# Designing a minibinder for a 4-fold beta flower domain-containing protein

The target is a 4-fold beta flower domain-containing protein from Pseudomonadota.

Target sequence: MTFSFYDKNGRAYAYSDDGVHIYTYVGKPIGYIHDESIYSISGKHIGYFNKGSLLDANGNTLLFTEKSSSGPLKPIRQLKPIKGIKQIMPIKGIRQIRPIKPITSLGWSSQTPESIFE

Starting binder sequence: SRAERIRAAMRTLRGNRERILRRIDATFDAGYRRQVRELPPAIRRDPRAMRAMRAALEEEKRGNKEFYESDLARILRMLEAALAA

In silico complex, binder last:
């Protein structure tokens, strides 16, 4: 039900309490899970949510969750921050058409979560 | 050779296991101390709240160790399969 998204340094970047909506730890809504993918609030396709990890367009791991069973050997997860008060979820934009799913790799994405979430 | 590099990687991964498990404890203890320093005094003085926070910490440590063990086993199986190919 609830899980966190960790970056390649083991820092908890974001979380979901309902398995759908994604917030940063200061309470900012940044996206949602739909049909094995993650989209931004504006409807931009961020990546594939596969076997508990968020993959970029090249199949490299951007973020992983406690349920991840794929990708590189994960770092030690750091203690989660205390959650801030959630902001009101905005009206979602129209989703982009989902791209062709990439081959999963054992690599880490070169992109940062901050750069790809709007 | 490729096989020797794979075997060396497997030895390294297995050899690091105990150190990584200890580091998980240290990482979580350090994070916990930081969060406790920022608690309101009323919460810090509440023994029920502090027991609950400590229990949650220990469960997070246990969960992280189990996750690491599972992840390690997965990678070792992949390396074993690579040796068999």
């Amino acid at each position: 039900m609830t899980f966190s998204f960790y970056d390649k340094n083991g820092r908890a970047y974001a979380y979901s309490d309902d398995g759908v909506h994604i917030y940063t730890y200061v309470g900012k809504p940044i996206g949602y899970i739909h049909d094995e993918s993650i989209y931004s609030i504006s409807g931009k396709h961020i990546g594939y949510f596969n076997k508990g990890s968020l993959l970029d367009a090249n199949g490299n791991t951007l973020l992983f969750t406690e349920k991840s069973s794929s990708g590189p050997l994960k770092p030690i997860r750091q203690l989660k921050p205390i959650k801030g008060i959630k902001q009101i979820m905005p009206i979602k934009g129209i989703r982009q058409i989902r791209p062709i799913k990439p081959i999963t790799s054992l690599g880490w994405s070169s992109q940062t979560p901050e750069s790809i979430f709007e | 050779s490729r096989a020797e590099r794979i075997r060396a990687a497997m030895r390294t991964l297995r050899g690091n296991r105990e150190r990584i498990l200890r580091r998980i404890d240290a990482t979580f203890d350090a994070g916990y101390r930081r969060q406790v320093r920022e608690l309101p005094p009323a919460i810090r003085r509440d023994p029920r709240a502090m027991r609950a926070m400590r229990a949650a910490l220990e469960e997070e440590k246990r969960g992280n160790k189990e996750f690491y063990e599972s992840d390690l086993a997965r990678i070792l199986r992949m390396l074993e399969a690579a040796l068999a190919a």

The structures here are computed, so every effect on binding is a prediction, not a measurement.

## Around the target's Lys74

T27S+D71L sharply decreases predicted affinity, and the starting design remains the template. In that design, Thr27 on binder helix 1 rests against the target's Ile76. Asp71 on helix 3 touches the target's Leu73 and grips Lys74 through a salt bridge and a backbone hydrogen bond. Leucine can form neither bond, and serine offers less packing surface. The variant has no reliable pose, and either change could be responsible.

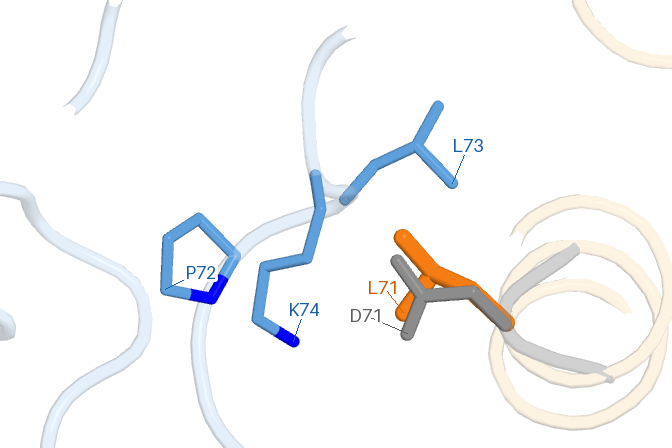
D71L laid onto the earlier design's pose near target Pro72, Leu73 and Lys74, with the old side chain gray, the new one orange and target residues blue. Each close-up shows one of several predicted models, with close polar atoms joined by dashes; the text counts only contacts that most of the models share.

D71E alone is less likely to bind, by the model, and is dropped. Glutamate keeps the negative charge but adds a carbon, and the binder cannot be placed with confidence. Reach may matter here as well as charge.

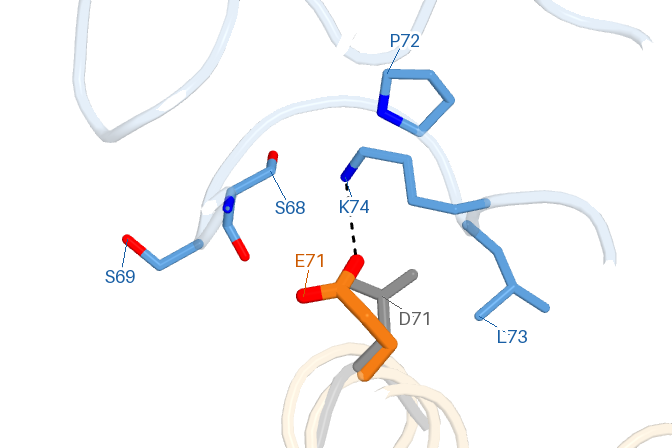
D71E with target Ser68, Ser69, Pro72, Leu73 and Lys74.

## The loop from target Pro72 to Leu79

I24M is predicted to be highly advantageous and becomes the template. Both the old and new side chains on helix 1 pack against the target's Ile76. Elsewhere, binder Gln35 reaches target Ile82, and binder Glu60 trades its salt bridge with target Lys80 for a backbone hydrogen bond. Flexible methionine may let the helix settle differently, but the local contacts do not explain so large a gain.

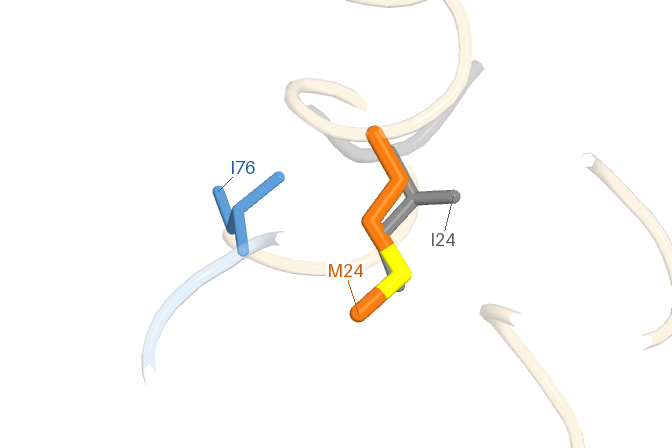
I24M beside target Ile76.

With T27I+I75Y, predicted affinity increases again, and both changes join the template. Binder Ile27 meets the target's Ile76 and Gln78 as threonine did, with a more hydrophobic surface. On helix 3, Tyr75 keeps isoleucine's contact with target Leu73 and adds Pro72, while binder Asp71 lets go of Leu73. Aromatic rings often pack well against proline, though either change could supply the benefit.

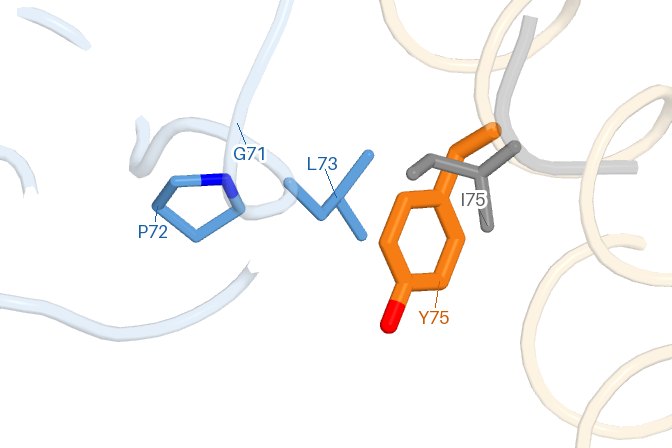
I75Y with target Gly71, Pro72 and Leu73.

R23M+N64S is more likely to bind, by the model, and is carried forward too. Methionine replaces a charged helix 1 side chain against the target's Ile76, plausibly a better match for that nonpolar residue. On helix 3, Ser64 keeps a hydrogen bond to target Arg77 but gives up asparagine's packing and backbone bond there. Binder Gly63 and Leu57 also lose contacts, so the gain does not come from simply touching more.

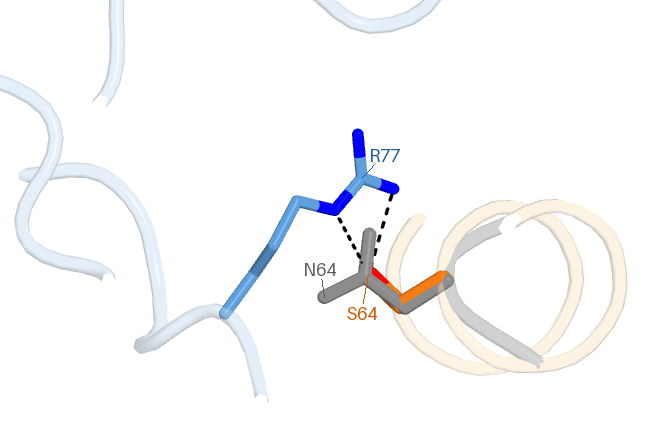
N64S beside target Arg77.

M23I+S64W is predicted to be damaging, so the template stands. Binder Ile23 still meets target Ile76, while Trp64 swaps serine's hydrogen bond for packing across target Arg77, Gln78 and Leu79. The bulky ring may displace its neighbors: binder Phe28 loses Arg77 and Gln78, and Ile27 shifts from Ile76 to Leu79.

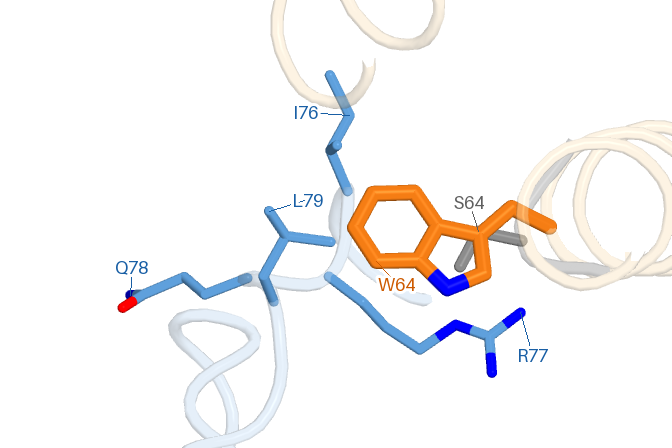
S64W with target Ile76, Arg77, Gln78 and Leu79.

The model rates I20T+F28L as tolerated, with no clear gain, and it is not kept. On helix 1, Thr20 maintains isoleucine's contact with target Ile76. Leu28 holds only target Leu79, where phenylalanine also covered Arg77 and Gln78, suggesting that the ring's wider reach is dispensable here.

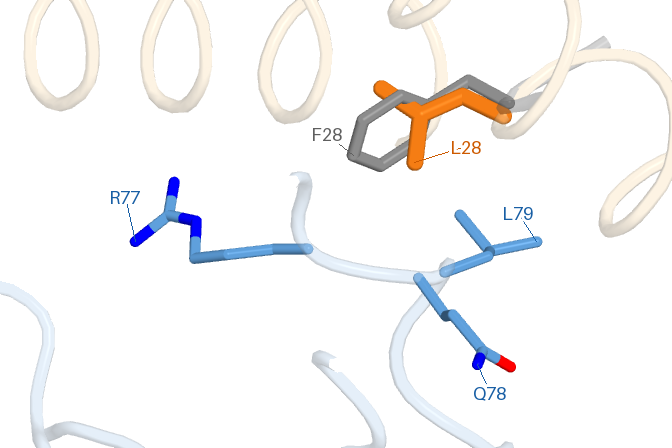
F28L with target Arg77, Gln78 and Leu79.

## Polar contacts from target Lys74 to Lys80

Predicted affinity falls steeply with E60V+S64Q, which is discarded. Glu60 on helix 3 packs against the target's Leu79 and Lys80 and hydrogen-bonds to the Lys80 backbone, whereas short, nonpolar valine makes no lasting contact. Binder Gln64 packs on target Arg77 and bonds to its backbone, much as asparagine did, which makes valine the likelier culprit.

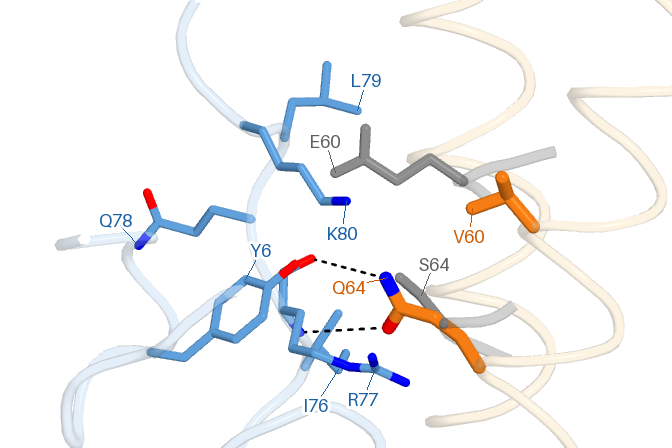
E60V+S64Q with target Tyr6 and Ile76 through Lys80.

S64E+D71M is far less likely to bind, by the model, and is also left behind. No dependable pose emerges. Binder Glu64 might in principle pair with target Arg77, as serine did by hydrogen bonding, but Met71 cannot reproduce aspartate's polar hold on target Lys74.

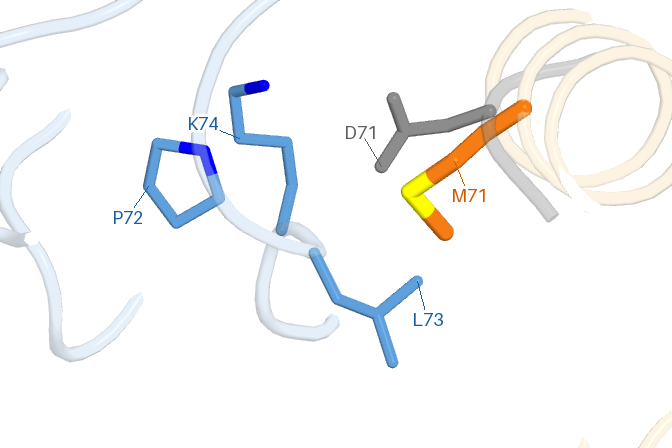
D71M with target Pro72, Leu73 and Lys74.

For Q35M+D71E, predicted affinity decreases and the template stays. Binder Glu71 this time retains aspartate's interactions with target Lys74, although nearby Tyr75 loses target Pro72. On helix 1, Met35 keeps target Ile82 but lacks glutamine's Leu79 contact and hydrogen bond to the Lys80 backbone. That lost bond may hurt, but D71E was already unfavorable alone.

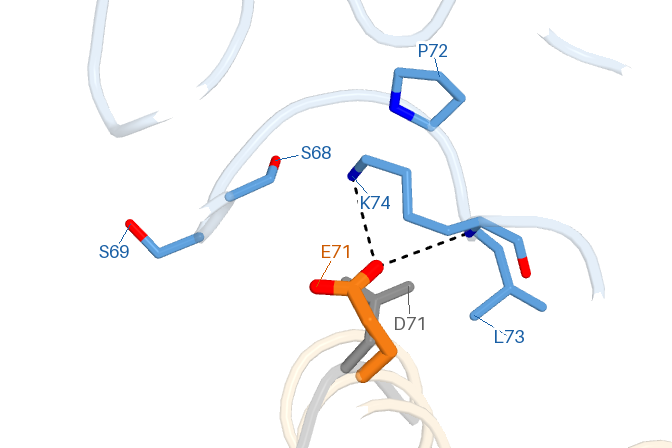
D71E with target Ser68, Ser69, Pro72, Leu73 and Lys74.

Q35D+D71R is predicted to be severely damaging and is rejected. The pose is too uncertain to read contacts from. Binder Arg71 would put a positive charge where aspartate paired with target Lys74, and binder Asp35 may be too short to reach the target's Lys80 backbone as glutamine does.

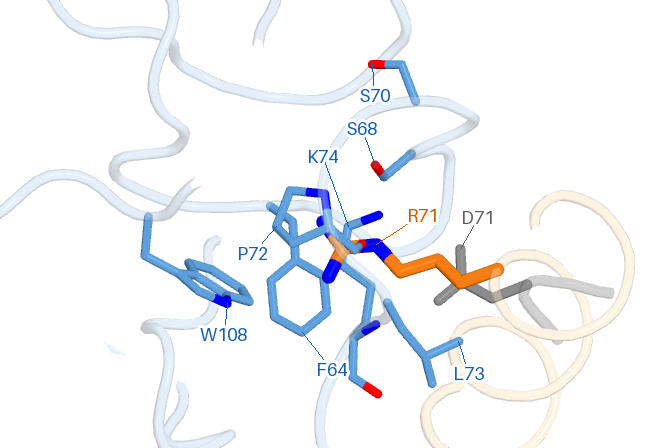
D71R laid onto the earlier design's pose, with target Phe64, Ser68, Ser70, Pro72, Leu73, Lys74 and Trp108.

## Helix 1 against target Ile76

The reversal M24I leaves predicted affinity essentially unchanged, and the template keeps methionine. Either residue packs on the target's Ile76, and binder Gly63 regains its backbone hydrogen bond to target Arg77. Methionine's earlier advantage seems to depend on context, perhaps fading now that Met23 and Ile27 surround it.

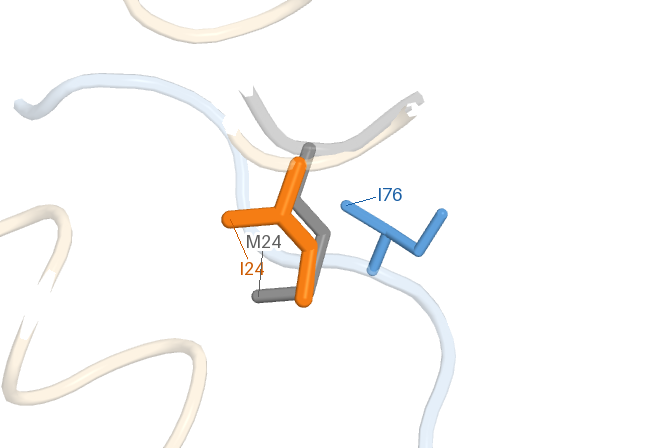
M24I beside target Ile76.

## Along helix 3

E60L makes the binder much less likely to bind, by the model, and is set aside. Leucine still touches the target's Leu79 but loses glutamate's packing and backbone bond at Lys80, and binder Gln35 slips off target Ile82. This single change suggests that hydrophobic contact cannot replace the polar link.

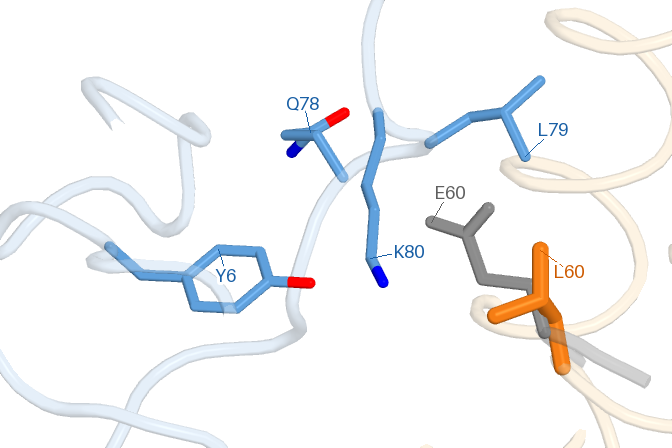
E60L with target Tyr6, Gln78, Leu79 and Lys80.

F67K+R74A brings a large decrease in predicted affinity and is not adopted. Binder Phe67 nestles among the target's Phe64, Glu66, Ser68, Lys74 and Arg77, whereas lysine manages only a hydrogen bond to the Ser68 backbone. Binder Arg74 packs on target Ser69 and Ser70 and bonds to the Gly71 and Pro72 backbone, all of which alanine loses. Removing its like charge near target Lys74 apparently cannot compensate.

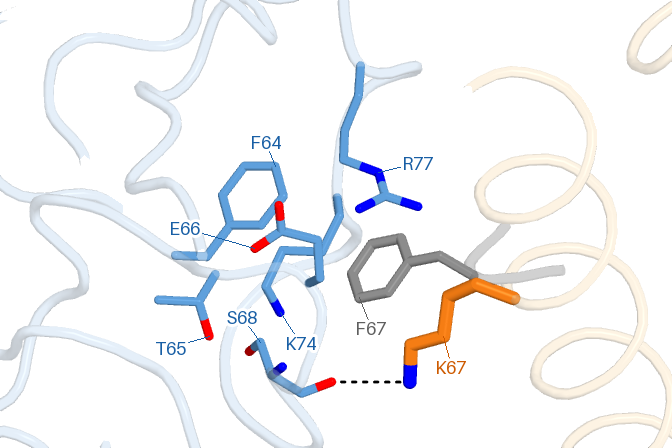
F67K with target Phe64, Thr65, Glu66, Ser68, Lys74 and Arg77.

The model predicts D71Y to be very damaging, so aspartate stays. Tyrosine packs on the target's Leu73 and bonds to the Pro72 backbone, but abandons Lys74. The new contacts appear to be a poor trade for aspartate's salt bridge and hydrogen bond.

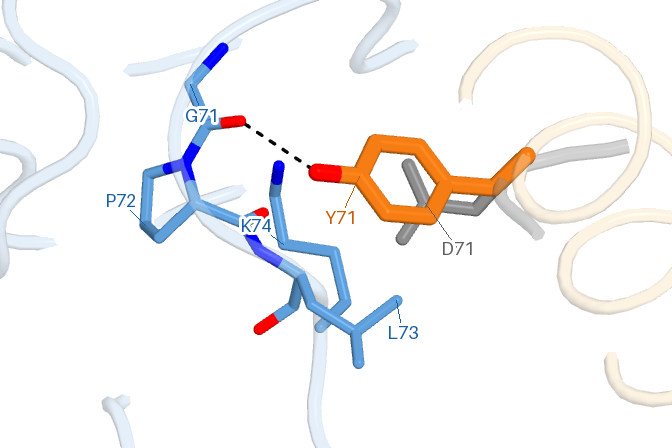
D71Y with target Gly71, Pro72, Leu73 and Lys74.

With E60A+F67V, the binder is far less likely to bind, by the model, and the template is retained. There is no trustworthy pose. Alanine cannot make glutamate's bond to target Lys80, and valine probably fills little of the ring's space beside target Phe64 and Arg77. Their separate costs are unknown.

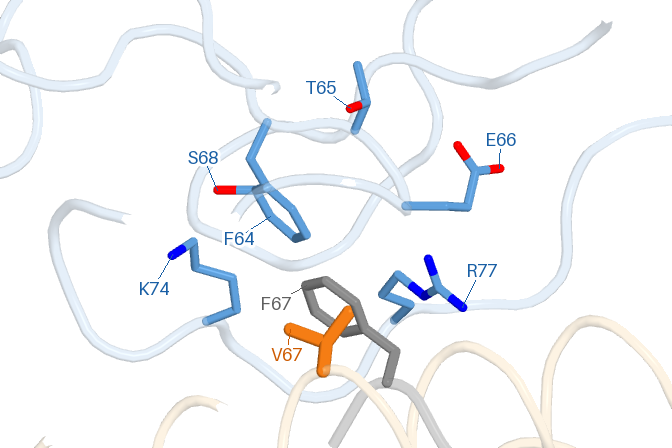
F67V with target Phe64, Thr65, Glu66, Ser68, Lys74 and Arg77.

E60D is predicted to be tolerated, about level with the template, which keeps glutamate. Aspartate preserves the packing on target Leu79 and Lys80 and the Lys80 backbone bond, and adds salt bridges to Arg77 and Lys80. Those bring no evident benefit, suggesting that the shared contacts matter more.

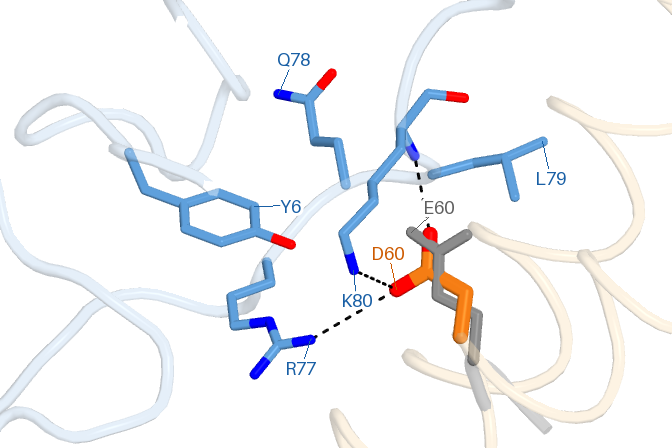
E60D with target Tyr6, Arg77, Gln78, Leu79 and Lys80.

## The resulting interface

The best design carries R23M+I24M+T27I+N64S+I75Y. It has a confidently modeled interface and is predicted to bind far better than the starting design.

Final binder sequence: SRAERIRAAMRTLRGNRERILRMMDAIFDAGYRRQVRELPPAIRRDPRAMRAMRAALEEEKRGSKEFYESDLARYLRMLEAALAA

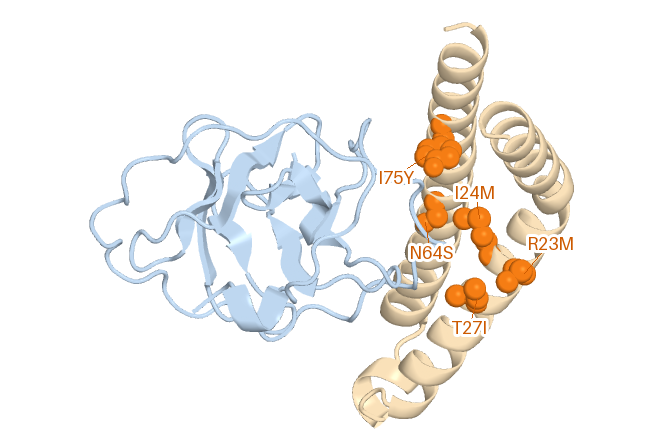
The final complex, with the target pale blue, the binder pale orange and side chains that differ from the start as orange spheres.

The predictions favor a binder that combines hydrophobic packing with polar links to the target's loop backbone. Around target Ile76, they favor nonpolar side chains at binder positions 23, 24 and 27, with some freedom at 20 and 24. Binder Tyr75 covers target Pro72 and Leu73, and either phenylalanine or leucine at position 28 can meet target Leu79.

The clearest preferences are aspartate at binder position 71 for target Lys74, and either acidic residue at 60 for the target's Lys80 backbone. Binder Gln35, Ser64, Phe67 and Arg74 are also worth keeping, though the evidence for each comes from paired changes. Avoid nonpolar residues at 60, longer or uncharged replacements for Asp71, and probably bulk at 64 or loss of the ring at 67.